# Shaping a minibinder against a helix-turn-helix regulator

The target was a bacterial helix-turn-helix transcriptional regulator, possibly one domain of a larger protein.

Target sequence: MTTNKTVAKGIRDLEDLDAVFEALAHRSRRTILSILLIRGGAMTSRDIADRFSCAWATTSRHLGVLKNAGLVSVELDGREHIYRLNRDRLVTVAGGWIDRFRS

Starting minibinder, 79 residues: SNDDFDDEDSANRLVSALDEAGVMRVVRVRDAVLRAGGSPEAIREGLAELEAMRREFIAKGLNVARKVAEDLMEILRRA

In silico complex, binder last:
């Protein structure tokens, strides 16, 4: 019988899976991830918004969804928020689930 | 009607399917260059393909994809 700690971790893993796939189910968020990938992994929120030609507040909301899913991280460097792509989490969570169906 | 599932995301529907597809084409060029080990020939071929794509994106008004193509071109020129 699994312990309460093991059950709680299992629930969090399923919630992580849901959050990652929900974050990926939006065109703008997938495009943000692709831009971060091409740029070598780090950009300011202003640099990201400049690529979209959309309102800064809307871009910031999408970045928040990606951050809450763990697909990007945020660092404060001076007065700028720097967003970094978390490639390992994307590959582990989404890729790991998909890989179940390869073999 | 409920065509808009998220009213705050309506402005982001302006990232057209063509812009997203264009960005994915740029990613595929990056992947091909990396798969070839970043050889000078792969970089030259990637830059030529990106320049053609950039002109296409300009003609079609795909500003997101154009800017991303220009980003990768700058990176490859420095490589």

The site centred on a target helix bearing Arg27, Thr31, Ile35, Ile38 and Arg39, and extended to Arg51, Phe52 and Thr58. All structures and effects here were computed, and none was confirmed by experiment. Each round mutated the incumbent, the best binder so far.

## Round 1: D3E, E8D, R35A and G38M

Binder Glu8 grazed target Thr58, while Asp3, Arg35 and Gly38 had no lasting contact with the target. With these mutations, the incumbent was predicted to be roughly matched, and it stayed. None of the new residues engaged the target, which probably explained the indifference.

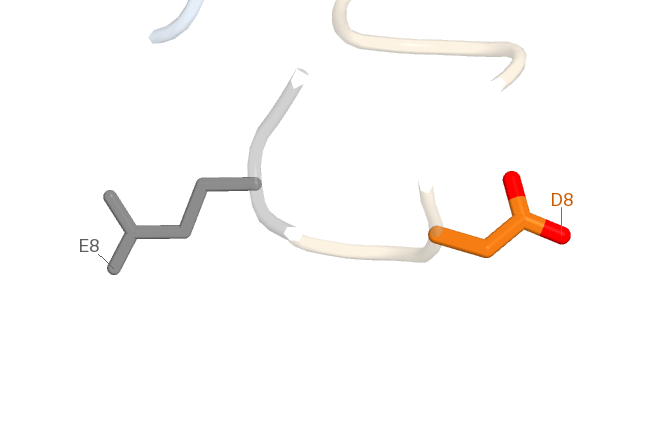
E8D, with no target residue near enough to draw; close-ups show old side chains in gray, new ones in orange and target residues in blue. Only one of the repeated predictions is pictured each time, with dashes for its possible hydrogen bonds; a bond that most other predictions lack is treated as absent in the text.

## Round 2: A11S

Ala11, in the binder's first helix, made no stable contact. Given A11S, the model expected improved binding, and the variant became the incumbent. Ser11 had no steady partner in this prediction either, so the contacts left the gain unexplained.

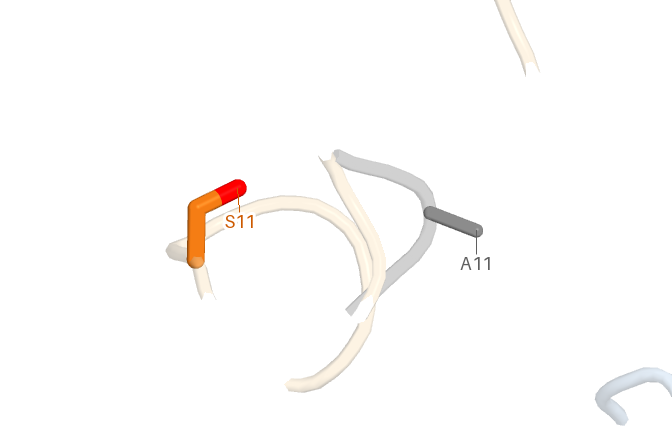
A11S, with no target residue close enough to show.

## Round 3: V15I

Binder Val15, in the loop after helix 1, rested against target Arg27, Thr31 and Phe52. V15I appeared to impair predicted binding and was dropped. Ile15 held none of those contacts, suggesting that the loop, as it then stood, accommodated the extra carbon poorly.

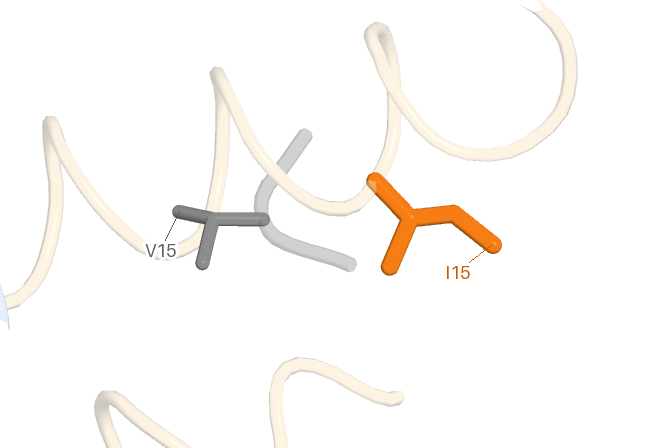
V15I, with no target residue within drawing range.

## Round 4: N12D, A17Q, M24Y and D71Q

Binder Asn12 had no regular partner, Ala17 brushed target Arg27, and Met24 brushed Ser34. Asp71, in helix 4, lay against target Arg39 and formed salt bridges with it and Arg51. With all four mutations, the incumbent remained by far the better predicted binder. The variant could not be placed on the target with confidence. Losing the charge that paired with two arginines was a plausible cause, but no mutation was tested alone.

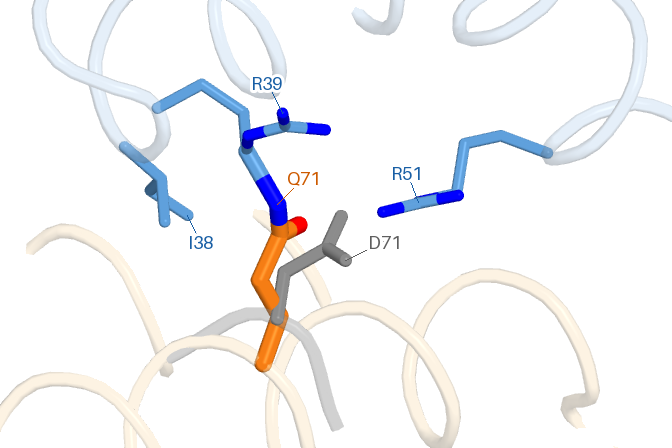
D71Q with target Ile38, Arg39 and Arg51.

## Round 5: R30A

The binder's Arg30, in helix 2, lay across target Leu37 and Ile38, near the like charge of Arg87. Given R30A, the model expected diminished binding, so arginine stayed. Ala30 no longer reached the target. Arginine's long aliphatic stem can cover hydrophobic surface, and that packing seemed to outweigh any repulsion at its tip.

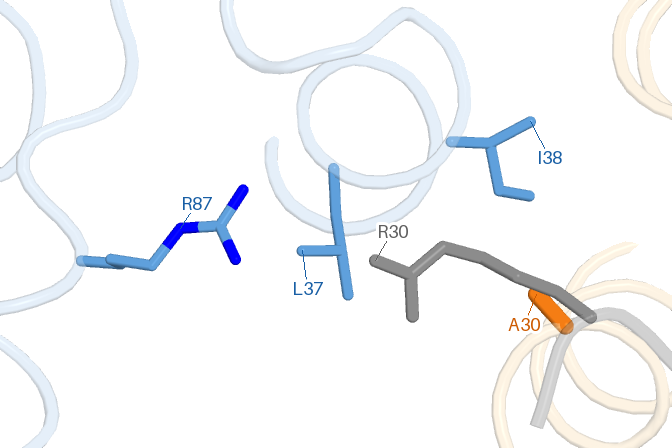
R30A with target Leu37, Ile38 and Arg87.

## Round 6: V64D

Binder Val64, in helix 4, sat against target Phe52. V64D appeared to impair modelled binding severely and was rejected. Asp64 still met Phe52 and added hydrogen bonds to Ser53, including its backbone, but binder Leu14 lost target Thr58 and binder Val15 lost Arg27. The new bonds probably could not repay the cost of stripping water from a carboxylate beside an aromatic ring.

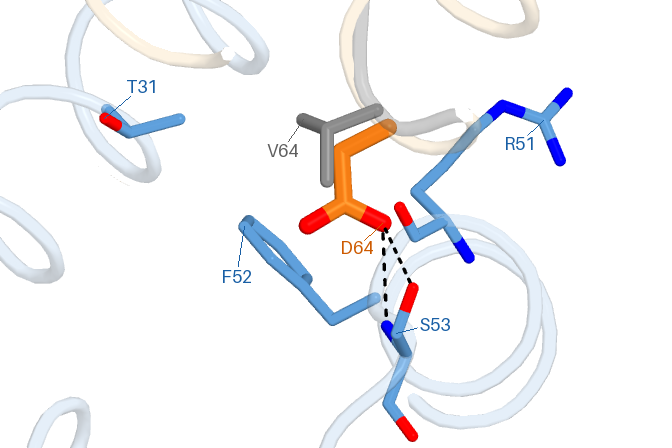
V64D with target Thr31, Arg51, Phe52 and Ser53.

## Round 7: D9Y

Binder Asp9, in helix 1, had hydrogen-bonded to target His26 at the start but lacked a steady contact in the incumbent. Against D9Y, the incumbent remained the better predicted binder. Tyr9 leaned on target Arg27 and the binder shifted, parting its Leu14 from Cys54 and Thr58, and its Val15 from Arg27. The bulky ring seemingly gained one contact at the expense of the neighbouring loop.

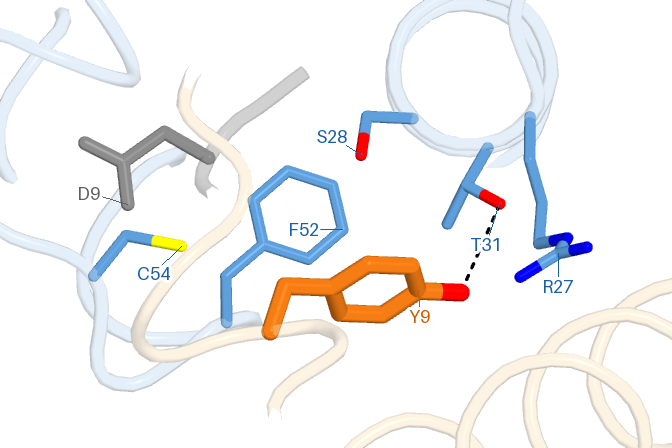
D9Y with target Arg27, Ser28, Thr31, Phe52 and Cys54.

## Round 8: I75Y

Binder Ile75, late in helix 4, only skimmed target Ile38 and Arg39. Given I75Y, the model expected essentially unaltered binding, and the incumbent held. Tyr75 merely brushed Ile38, while binder Leu14 lost target Cys54 and binder Val15 lost Thr31. This peripheral position apparently had room for a ring but little use for one.

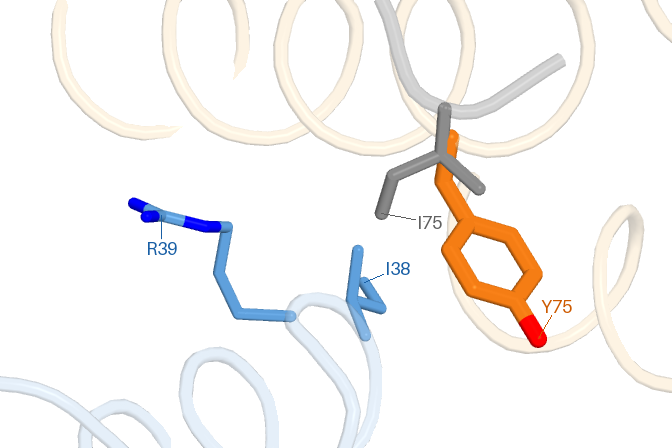
I75Y with target Ile38 and Arg39.

## Round 9: I75V

The same binder isoleucine, on the fringe of target Ile38 and Arg39, was shortened by one carbon. I75V appeared to improve predicted binding and joined A11S in the incumbent. Val75 touched both residues just as lightly, so the contacts offered no explanation.

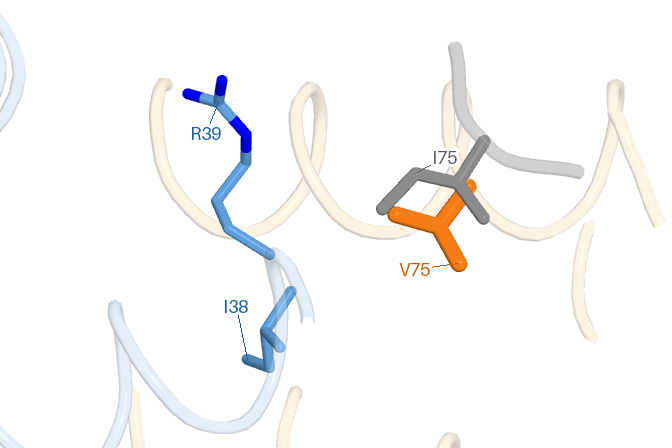
I75V with target Ile38 and Arg39.

## Round 10: L72M

Binder Leu72, in helix 4, pressed against target Ile38. With L72M, the incumbent was about matched in predicted binding, and leucine was retained. Met72 kept the contact, suggesting that either similarly sized hydrophobic side chain could cover this spot.

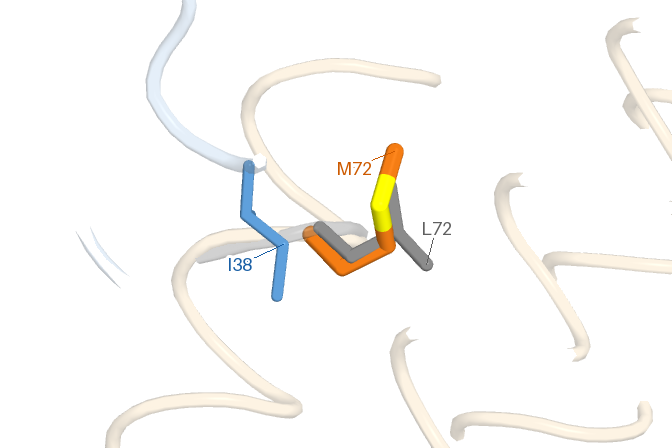
L72M with target Ile38.

## Round 11: K67Q

Binder Lys67, in helix 4, lay along target Arg51 and hydrogen-bonded to Ser53 and the Asp50 backbone. Given K67Q, the model expected weaker binding, and the mutation was discarded. Gln67 still lay against Arg51 and bonded to its backbone, but lost both original hydrogen bonds. Lysine's reach and positive tip probably suited those oxygen atoms better.

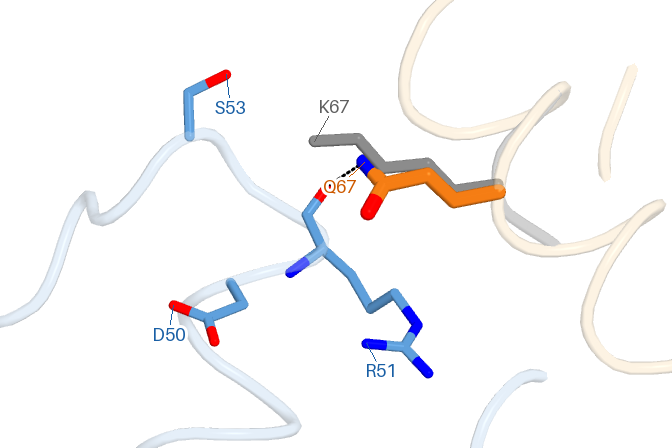
K67Q with target Asp50, Arg51 and Ser53.

## Round 12: F5Y, S11D, E20Q and L72H

Binder Phe5 had no lasting contact, Ser11 by now shared a backbone hydrogen bond with target Thr58, and Leu72 covered Ile38. Glu20, in helix 2, rested on target Arg27 and formed salt bridges with it and the target's Arg30. Together the mutations appeared to impair predicted binding greatly, and none was kept.

Tyr5 stayed unengaged, and Asp11 only grazed target Thr58 and Arg61. Gln20 still met Arg27 and hydrogen-bonded to it, but both salt bridges were gone. His72 remained on Ile38, which binder Val68 also reached, while binder Asp71 lost its bridge to Arg39. Weaker charge pairing was a likely contributor, though the four effects could not be separated.

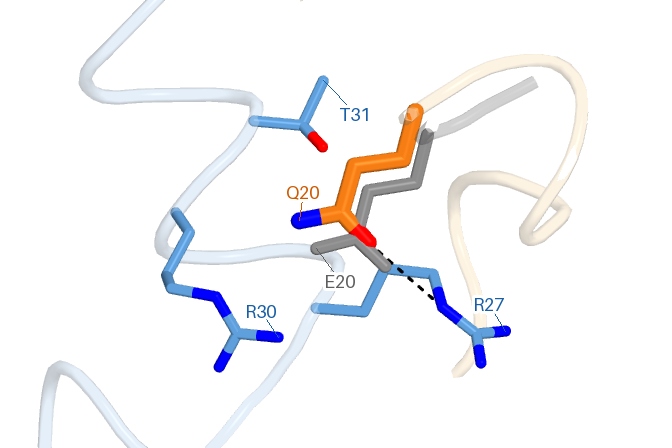
E20Q with target Arg27, Arg30 and Thr31.

## Round 13: V68T

Binder Val68, in helix 4, nestled against target Ile35. Faced with V68T, the incumbent remained the better binder in the model. Thr68 met Ile38 instead, and binder Val15 picked up target Phe52. Threonine has nearly valine's shape, so the loss probably came from putting a hydroxyl on a hydrophobic patch.

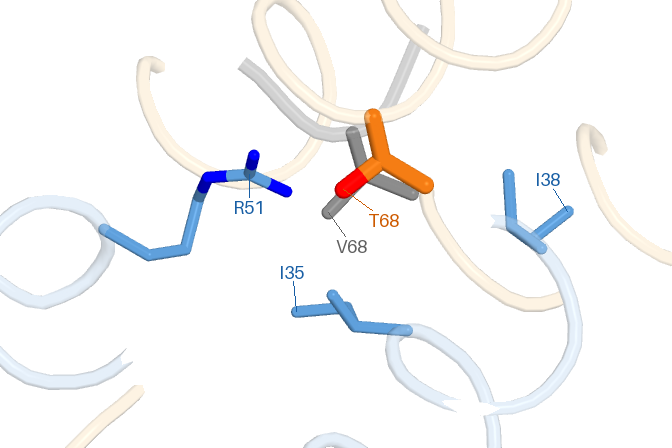
V68T with target Ile35, Ile38 and Arg51.

## Round 14: F5L

Binder Phe5, in the N-terminal loop, had no steady hold on the target. Given F5L, the model expected much the same binding, and the incumbent stayed. Leu5 was equally unengaged. The backbone hydrogen bond between binder Ser11 and target Thr58 disappeared, suggesting that little depended on it.

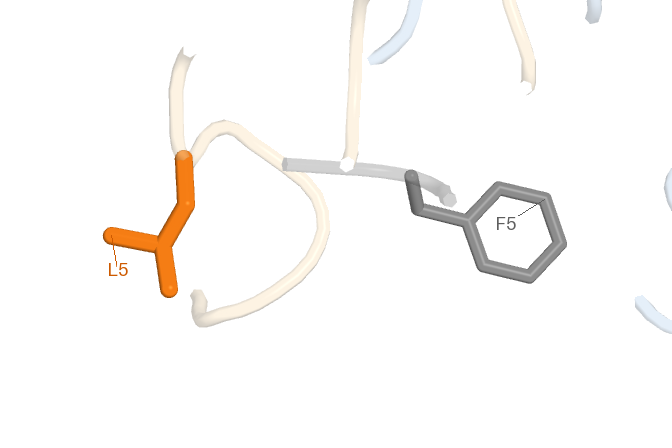
F5L, with no target residue near enough to appear.

## Round 15: R13A, V15I, A17K and L18P

In the binder's loop, Arg13 grazed target Arg27 and Ser28, and Val15 rested on Arg27. Early in helix 2, Ala17 brushed Arg27 and Leu18 had no stable contact. The set appeared to improve predicted binding, and all four mutations entered the incumbent.

Ala13 lightly touched target His26, Arg27 and Ser28. Ile15 packed against Arg27 and Thr31, with a backbone hydrogen bond to Arg27. Lys17 also lay against Arg27, while Pro18 made no contact. Binder Ser11 lost its bond to target Thr58, and binder Leu14 lost Ile32. Proline restricts the backbone and often suits a helix's first turn, so the altered surroundings may have seated an isoleucine that had fared poorly in round 3. No single mutation could be credited.

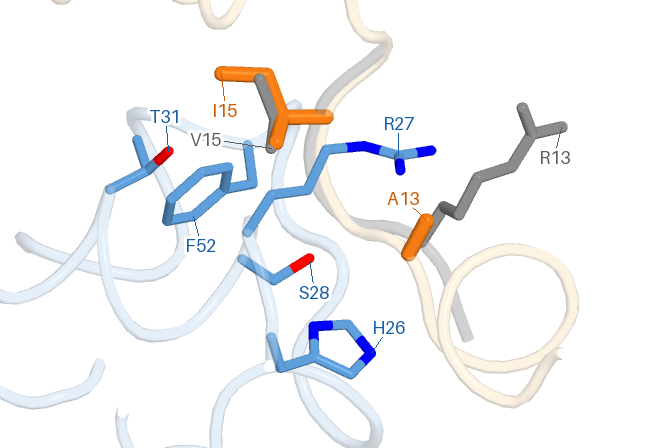
V15I and R13A with target His26, Arg27, Ser28, Thr31 and Phe52.

## Round 16: I15V

Binder Ile15, which lay against target Arg27 and Thr31 and made a backbone hydrogen bond to Arg27, was returned to valine. With I15V, the incumbent was roughly matched as a predicted binder, so isoleucine stayed. Val15 packed against Arg27 and Ser28. The previous gain therefore seemed to come from some combination of R13A, A17K and L18P, without requiring isoleucine.

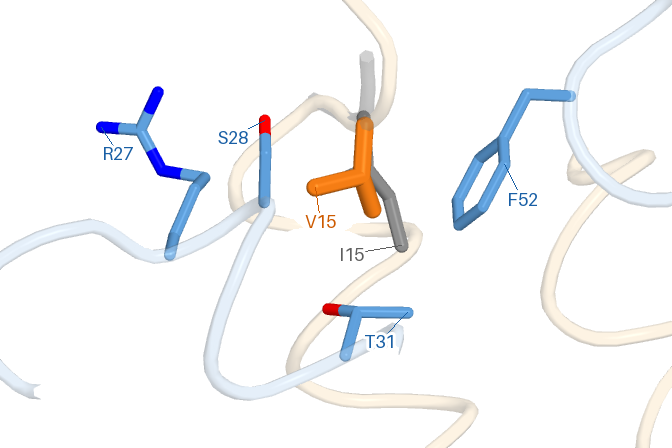
I15V with target Arg27, Ser28, Thr31 and Phe52.

## What the predictions favored

The best design came from round 15 and carried A11S, R13A, V15I, A17K, L18P and I75V. It had a confidently modelled interface and was predicted to bind far better than the starting design.

Final sequence: SNDDFDDEDSSNALISKPDEAGVMRVVRVRDAVLRAGGSPEAIREGLAELEAMRREFIAKGLNVARKVAEDLMEVLRRA

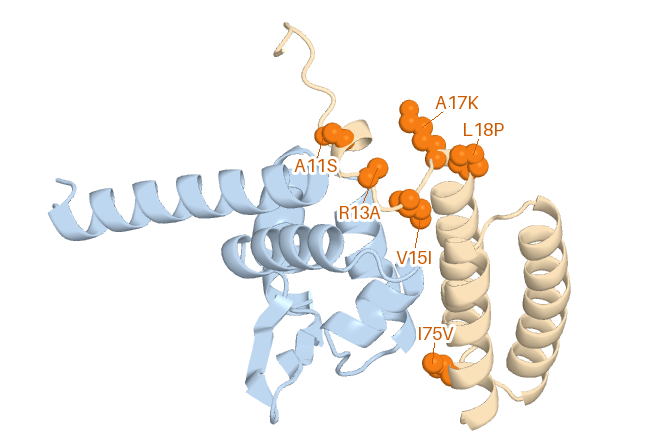
The final complex, with the target pale blue, the binder pale orange and side chains changed from the start as orange spheres.

The predictions favored nonpolar cover for the target's hydrophobic residues: binder Val64 on Phe52, Val68 on Ile35, leucine or methionine at 72 on Ile38, and the stem of binder Arg30 across Leu37 and Ile38. Nearby, binder Lys67 suited the backbone of target Asp50, and valine did best at peripheral position 75.

Acidic side chains met the target's arginines in the final model: binder Asp9 paired with Arg27, Glu20 with Arg30, and Asp71 with Arg39 and Arg51. The last two were only ever neutralized alongside other mutations, so their individual worth remained an inference.

The binder's loop carried the other side of the interface. Its Leu14 lay among target Ser28, Phe52, Thr58, Thr59 and His62, and position 15 accepted valine or isoleucine against Arg27 once Ala13, Lys17 and Pro18 were present. The predictions argued against polar replacements at binder positions 64 and 68, shorter side chains at 30 and 67, and a bulky ring at 9 that might unseat this loop.